# Fitting a nanobody to a DUF5753 protein

How does a binder cover an oily surface without stranding the polar groups scattered across it? That is the problem posed by this site on a DUF5753 domain-containing protein from Actinoplanes, where nonpolar side chains lie among arginines and exposed loop backbone.

Target: MNDHELLAGFRSGRLDVFPHEDHLRVAYLLVREHGEARGAQEFIRGLRRLAYRFGALPFMLHMTRTKAWIKLIAGEIDDPEQTSAQFLDTHPHLRRKDLLDDYYTRSRLNSLRARITFVEGNRKLLPASATSS

Starting nanobody: QVQLQESGGGSVQPGGSLTLSCAASGYTFSIYRMGWFRQAPGKENEGVAAISSNGGTTTYADSVKGRFTISRDNAKDTVYLRMNSLKPEDTAIYYCASYLYLKRIDIEVMYWGQGTQVTVSS

A model of the two together, with the target as the first chain:
Amino acid sequence: MNDHELLAGFRSGRLDVFPHEDHLRVAYLLVREHGEARGAQEFIRGLRRLAYRFGALPFMLHMTRTKAWIKLIAGEIDDPEQTSAQFLDTHPHLRRKDLLDDYYTRSRLNSLRARITFVEGNRKLLPASATSS
Amino acid sequence: QVQLQESGGGSVQPGGSLTLSCAASGYTFSIYRMGWFRQAPGKENEGVAAISSNGGTTTYADSVKGRFTISRDNAKDTVYLRMNSLKPEDTAIYYCASYLYLKRIDIEVMYWGQGTQVTVSS
Repeated sequence: MNDHELLAGFRSGRLDVFPHEDHLRVAYLLVREHGEARGAQEFIRGLRRLAYRFGALPFMLHMTRTKAWIKLIAGEIDDPEQTSAQFLDTHPHLRRKDLLDDYYTRSRLNSLRARITFVEGNRKLLPASATSS
Repeated sequence: QVQLQESGGGSVQPGGSLTLSCAASGYTFSIYRMGWFRQAPGKENEGVAAISSNGGTTTYADSVKGRFTISRDNAKDTVYLRMNSLKPEDTAIYYCASYLYLKRIDIEVMYWGQGTQVTVSS
């Protein structure tokens, strides 16, 4: 699936499968287009749309996990001309599903506060951003 | 449609006991972690207890260790919070929580019920 098809599917909530690599690709595309803060807002809106379609549930996303990945992606963008597939190929460490363990203890990441709002890493600081909340 | 319904709240004197129940429906309860959190007036939400899907692992907030016990009955789709030695600072609305991982779309979500009031006062 090319970037245009992937992003259109994400925005419409029509994706049947959305694996970790496709999360990273969409996060890259949204941050590239909107910057970190607005890109995070658009990513969260799309995640809610997908999750609602699968369960139609009143729910909350894991806010720290979601925003931490956005910060990692934003901090790695060095060539905005790359496709999202090219971005991943040049930043293969992002493919690790457990990468956030480098930044958070499991206890901190699983806390209720971390689920409701963004909390900073307690093992290592995430890349700096203009907005910390 | 997933539903979580808390019950068992009420008023009790300090040192008293209550057991909260949470009935779950609309999903496969036995494969998901469950927990309790509470909201006291003017304070942030506090995680109280959590239990693994098979009941083999439990965790507690330091403020309730030794006094509260979380358990679950997967045949009845119900999670419990037994609260002993209650203190005025335990006064709060208590919420049952379910932690779902939507594997096909790789999204973790949490949702909760409407809550049940616990009041500890002389």

Every structure and binding effect here is computed, not measured. Numbering is sequential along each chain rather than by an antibody scheme. Mutations are always in the binder, and each candidate is compared with the parent sequence, the best design so far.

## Candidate 1

Do p.Asn54Ser, p.Val109Ile and p.Met110Phe together compromise binding?

Result: No, they are predicted to improve it, and all three enter the parent sequence. In CDR3, Phe110 keeps methionine's backbone hydrogen bond to target Met60 but trades packing on Leu112 for Met60, Leu61 and Arg115. Ile109, like valine, rests on target Phe59, and position 54 in CDR2 makes no lasting contact. Fuller nonpolar packing may explain the gain, though the mutations share the credit.

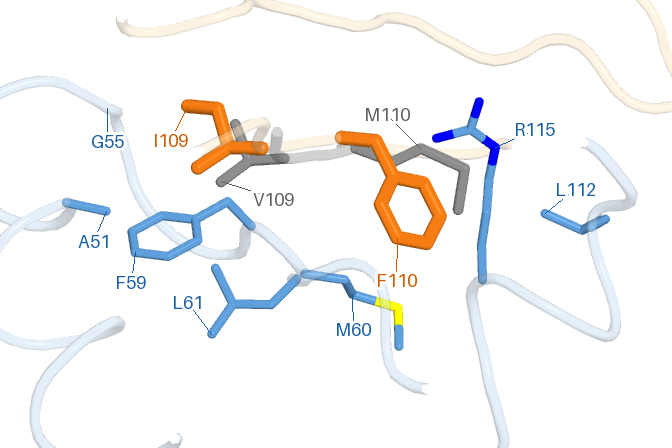
p.Met110Phe and p.Val109Ile near target Phe59, Met60, Leu61 and Arg115, with old side chains gray, new ones orange and target residues blue. These views use one predicted model apiece and draw its polar contacts as dashes; the text counts only contacts that most of the models share.

## Candidate 2

In your opinion, does p.Tyr111Glu push affinity up or down?

Result: Down, by prediction. This CDR3 tyrosine lies against target Ala56, Pro58 and Phe59 and hydrogen-bonds to the Ala56 backbone. Glutamate only grazes Phe59 and Met60, probably a poor substitute for a ring on this nonpolar loop.

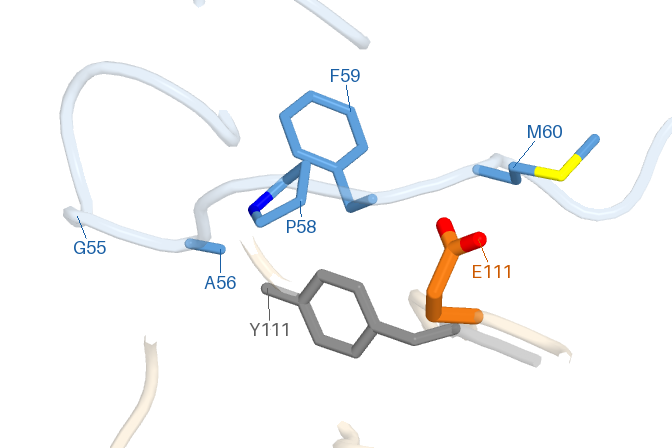
p.Tyr111Glu beside target Ala56, Pro58, Phe59 and Met60.

## Candidate 3

In which direction do p.Tyr32Phe, p.Tyr99Ile and p.Asp106Gly push binding?

Result: Upward in the model, and all three join the parent sequence. Position 32 in CDR1 has no stable contact either way. In CDR3, Ile99 packs against target Arg115 as tyrosine does, and Gly106 gives up packing on target His23 while keeping its backbone hydrogen bond there. These contacts do not explain the gain.

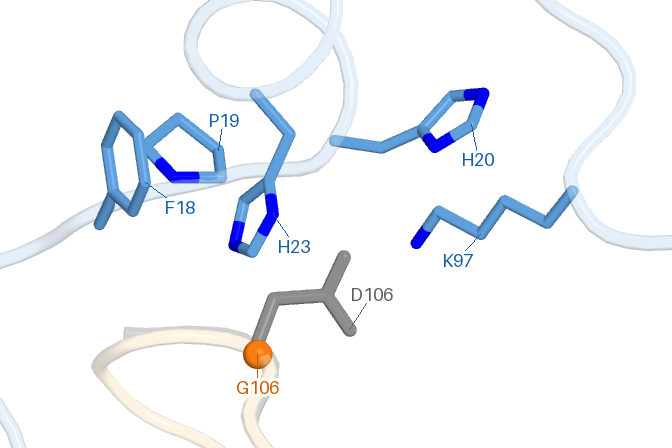
p.Asp106Gly near target Pro19, His20 and His23.

## Candidate 4

Are p.Arg104Ser, p.Ile105Gly and p.Phe110Ala likely to harm binding?

Result: Yes, severe harm is predicted, and no reliable complex emerges. In the parent sequence, CDR3's Arg104 and Ile105 cover target Phe54, Ile105 also meets Phe18 and Leu50, and Phe110 spans Met60 to Ile116. Shrinking all three presumably strips two nonpolar patches at once.

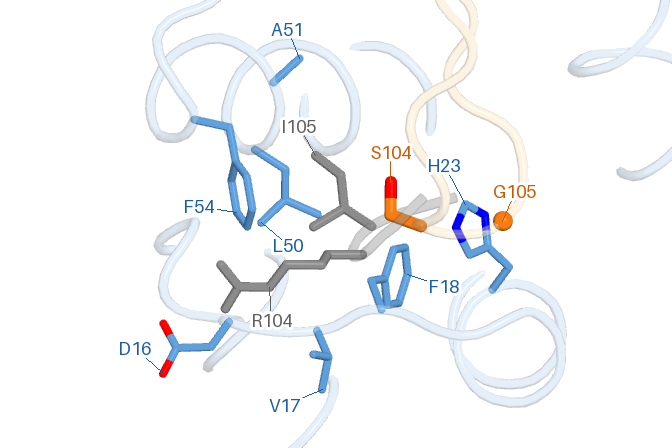
p.Ile105Gly and p.Arg104Ser laid onto the earlier design's pose, near target Phe18, Leu50 and Phe54.

## Candidate 5

Does p.Gly26Met compromise binding?

Result: Yes, badly, the model says. This CDR1 glycine brushes target Leu57, while methionine finds no lasting partner. The contacts explain little; perhaps the loop needs a backbone shape that glycine adopts more easily.

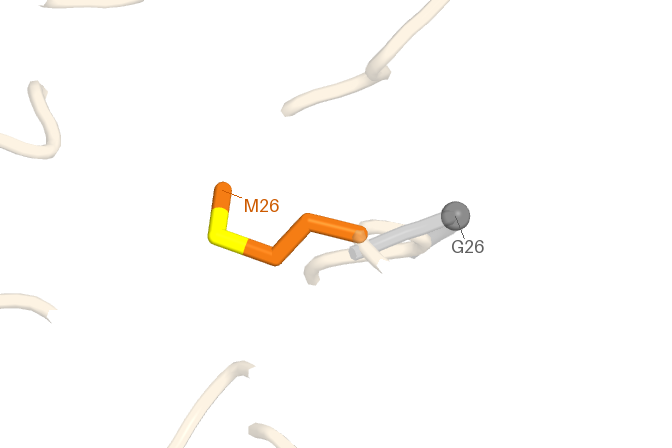
p.Gly26Met, with no target residue close enough to draw.

## Candidate 6

Would you say p.Arg104Pro moves affinity up or down?

Result: Far down, as computed. Proline keeps the backbone hydrogen bond with target Phe18 and the contact with Phe54, but loses arginine's bond to the Asp16 backbone. Binder Phe110 also loses target Leu61 and Ile116, so the rigid ring may be distorting CDR3.

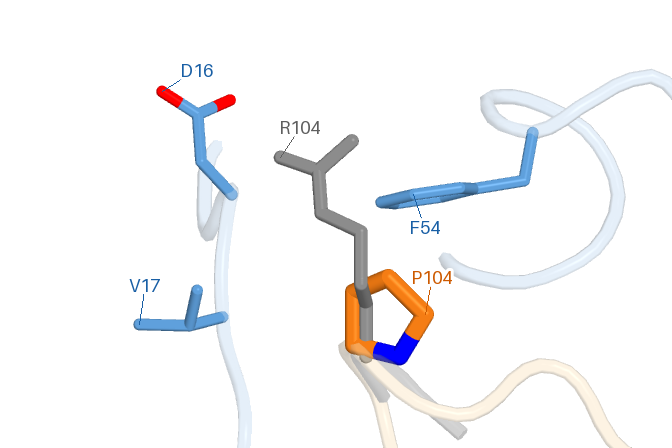
p.Arg104Pro beside target Asp16, Val17 and Phe54.

## Candidate 7

Which way does p.Ile109Phe push binding?

Result: Steeply downward, by prediction. Isoleucine packs on target Phe59 alone, while phenylalanine also reaches Ala51, Ala56 and Leu61. Yet binder framework residues Val2, Phe37 and Asn45 each lose a contact, suggesting that the ring fits at a cost elsewhere.

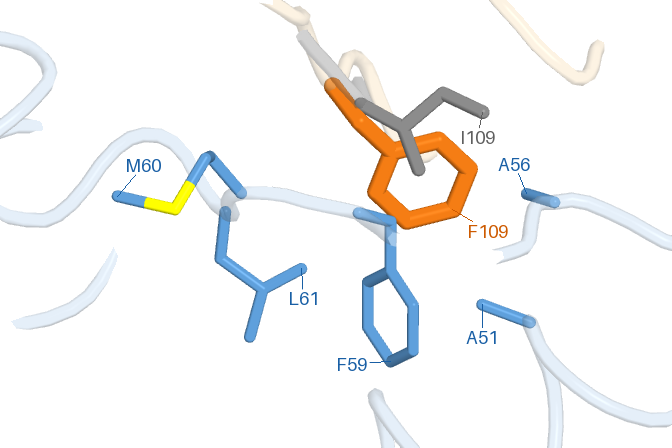
p.Ile109Phe among target Ala51, Ala56, Phe59 and Leu61.

## Candidate 8

Is p.Tyr111Lys likely to be harmful?

Result: Yes, it is expected to be very harmful. In the current parent sequence, tyrosine packs on target Phe59 and hydrogen-bonds to the Leu57 backbone; with lysine, the binder cannot be placed with confidence. Both charges fare poorly here, which points to the loss of the aromatic ring.

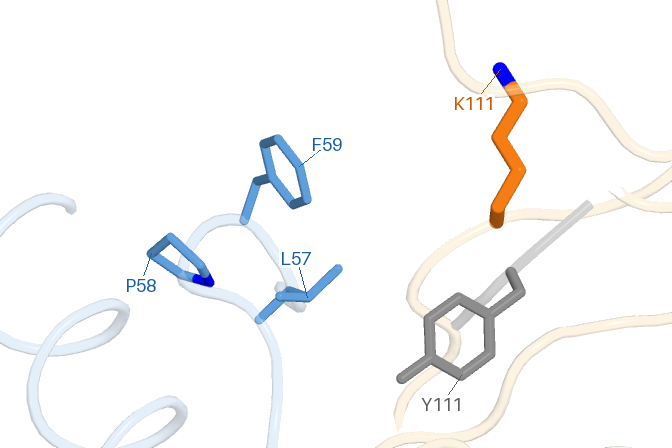
p.Tyr111Lys near target Leu57, Pro58 and Phe59.

## Candidate 9

Do p.Arg33Glu, p.Gly106Gln and p.Phe110Trp compromise binding?

Result: Yes, a loss is predicted. Glu33 in CDR1 removes a positive charge near target Arg115 but gains no steady partner. Gln106 trades the bond to target His23 for packing on Pro19 and a bond to the His20 backbone. Trp110 keeps phenylalanine's contacts and adds a hydrogen bond to the target Leu61 backbone. These plausible-looking changes reveal no single culprit.

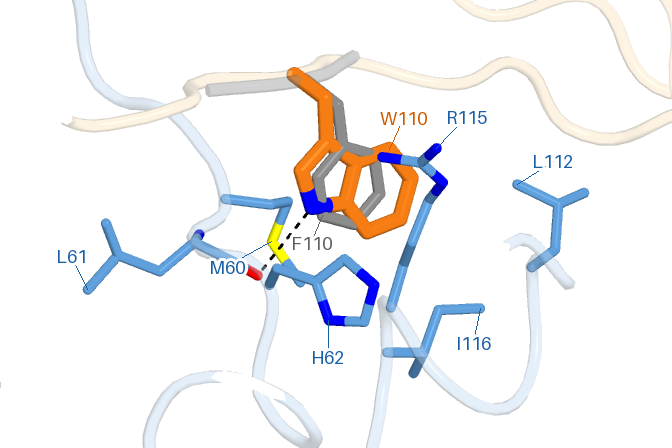
p.Phe110Trp among target Met60, Leu61, Leu112, Arg115 and Ile116.

## Candidate 10

What is your view: does p.Ile107His send affinity up or down?

Result: Down, in the model. At this CDR3 position, histidine keeps isoleucine's contact with target Leu47 and adds hydrogen bonds to His23 and Thr66, while binder Ile105 loses target Phe18. The new bonds may not repay the cost of pulling a polar ring out of water.

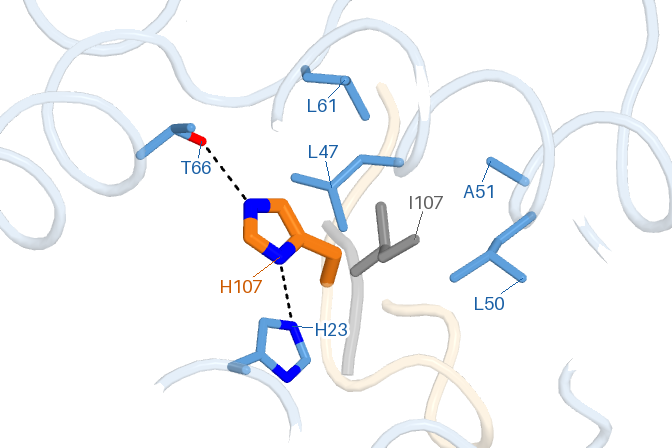
p.Ile107His near target His23, Leu47 and Thr66.

## Candidate 11

In which direction does p.Phe110Tyr push binding?

Result: Sharply downward, as computed. Tyrosine hydrogen-bonds to the backbone of target Arg115 and Ile116 but gives up phenylalanine's packing on Leu112 and Ile116. Accommodating one hydroxyl seems to spoil the nonpolar fit.

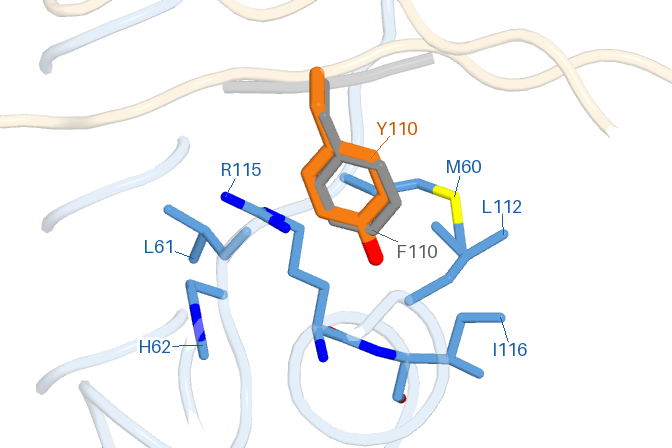
p.Phe110Tyr beside target Leu112, Arg115 and Ile116.

## Candidate 12

Are p.Glu108Ile, p.Ile109Gly and p.Phe110Asp likely to do harm?

Result: Yes, great harm is expected, with no trustworthy binding pose. Together they remove CDR3's salt bridge to target Arg115, the side chain resting on Phe59 and the ring against Met60 and Leu61. Any of these losses could contribute.

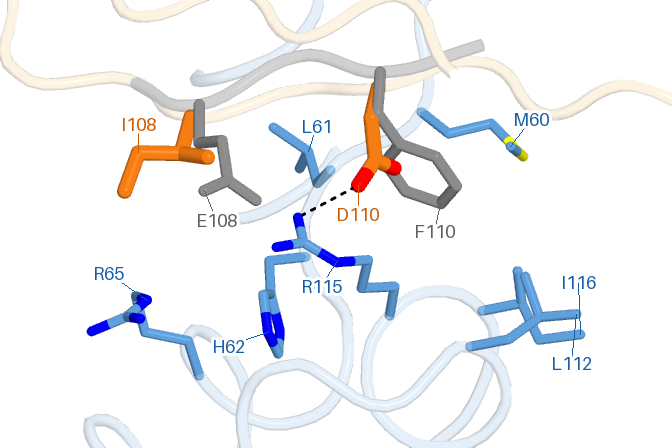
p.Phe110Asp and p.Glu108Ile near target Met60, Leu61 and Arg115.

## Candidate 13

Does p.Tyr27Leu compromise binding?

Result: Yes, by prediction. This CDR1 tyrosine only skims target Leu57, and leucine holds no contact. Binder Phe37, Asn45 and Phe110 lose packing along target Ser111 to Arg113, so the effect may be indirect.

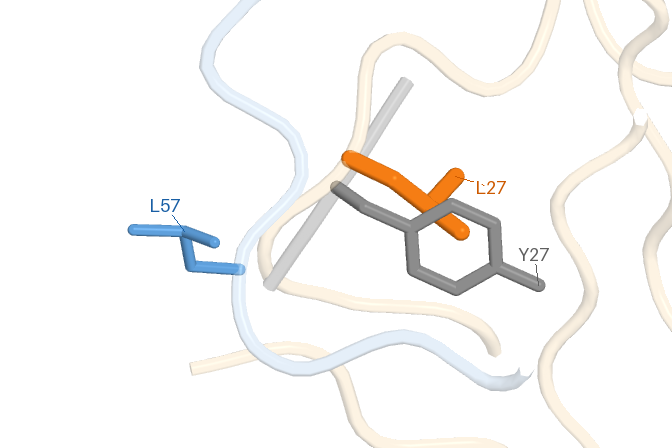
p.Tyr27Leu near target Leu57.

## Candidate 14

Up or down: where would you expect p.Ile109Val to take affinity?

Result: Far down, the model says. Restoring the starting valine preserves contact with target Phe59, though binder Arg104 loses its bond to target Asp16 and binder Asn45 its packing on target Arg113. Isoleucine's extra carbon apparently matters in this background, perhaps by completing a close fit.

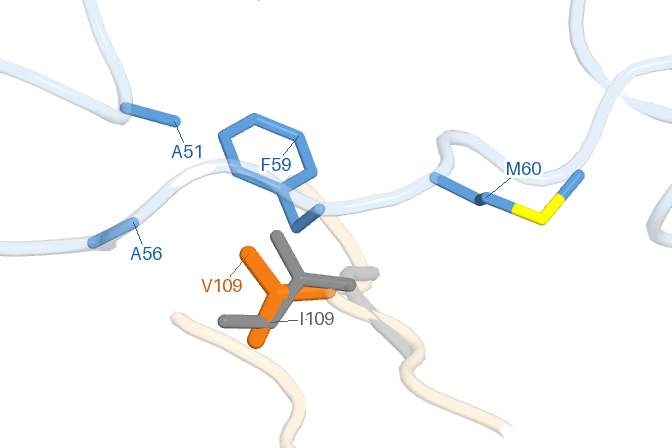
p.Ile109Val beside target Ala51, Ala56 and Phe59.

## Candidate 15

Which way do p.Tyr27Leu, p.Arg33Lys and p.Phe110Leu push binding?

Result: Strongly downward, by prediction. Neither Leu27 nor Lys33 holds a contact. Leu110 retains target Met60 and Arg115 but loses Leu61, Leu112 and Ile116. The smaller side chain may underfill this patch, although p.Tyr27Leu is already unfavorable alone.

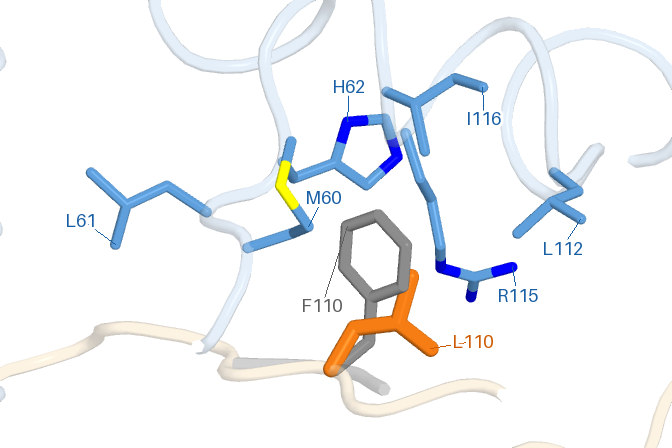
p.Phe110Leu among target Met60, Leu61, Leu112, Arg115 and Ile116.

## Candidate 16

Is p.Ile109Trp likely to hurt binding?

Result: Yes, a large loss is predicted. Tryptophan adds target Gly55 and Ala56 to the Phe59 contact, while binder Asn45 loses target Arg113. With valine and both aromatics doing much worse, this position seems to select for isoleucine's size and shape.

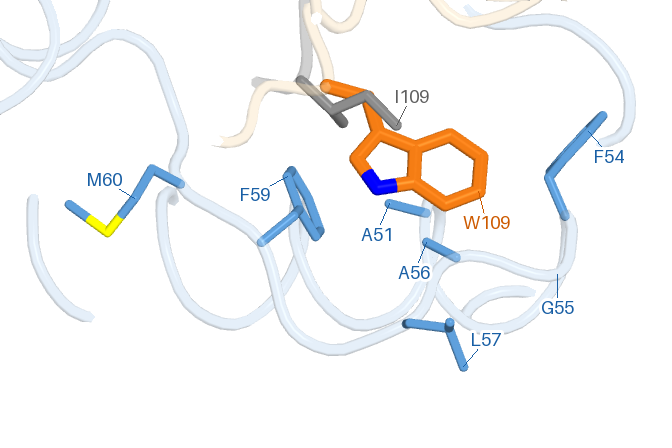
p.Ile109Trp near target Gly55, Ala56 and Phe59.

## Candidate 17

Does p.Ile105Leu compromise binding?

Result: No, it is predicted to improve it and is carried forward. Leucine keeps the packing on target Phe18, Leu50 and Phe54 and the backbone hydrogen bond to His23, and also reaches Asp16. Nearby, binder Leu102 gains target Phe54 as binder Arg104 releases it. Moving the branch one carbon outward may suit this patch better.

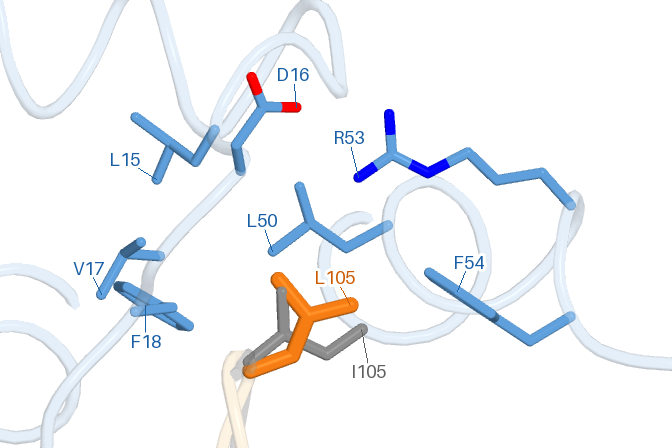
p.Ile105Leu among target Asp16, Phe18, Leu50 and Phe54.

## What this target wants

The best design overall is candidate 17, carrying p.Tyr32Phe, p.Asn54Ser, p.Tyr99Ile, p.Ile105Leu, p.Asp106Gly, p.Val109Ile and p.Met110Phe. It is predicted to bind far better than the start, with a confidently modelled interface.

Final nanobody: QVQLQESGGGSVQPGGSLTLSCAASGYTFSIFRMGWFRQAPGKENEGVAAISSSGGTTTYADSVKGRFTISRDNAKDTVYLRMNSLKPEDTAIYYCASILYLKRLGIEIFYWGQGTQVTVSS

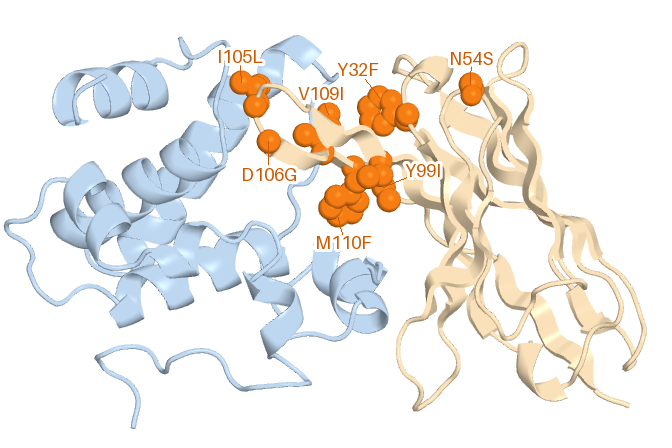
The final complex, with the target pale blue, the binder pale orange and side chains that differ from the start as orange spheres.

The predictions favor an interface carried by closely fitted nonpolar side chains in CDR3: leucine at 105 against target Phe18, Leu50 and Phe54, isoleucine at 107 against Leu47, and isoleucine at 109 against Phe59. They favor phenylalanine at 110, spanning target Met60, Leu61, Leu112, Arg115 and Ile116, and tyrosine at 111 along Pro58 and Phe59.

Polar support in the model comes from binder Arg104 and Phe110, which pair backbone to backbone with target Phe18 and Met60, and from binder Glu108, which forms a salt bridge with target Arg115, though that bridge is never tested alone.

The predictions disfavor charge at binder position 111, resizing 109, proline at 104, and replacing Gly26 or Tyr27 despite their faint contacts. Histidine at 107 and tyrosine at 110 warn against trading a nonpolar fit for extra hydrogen bonds.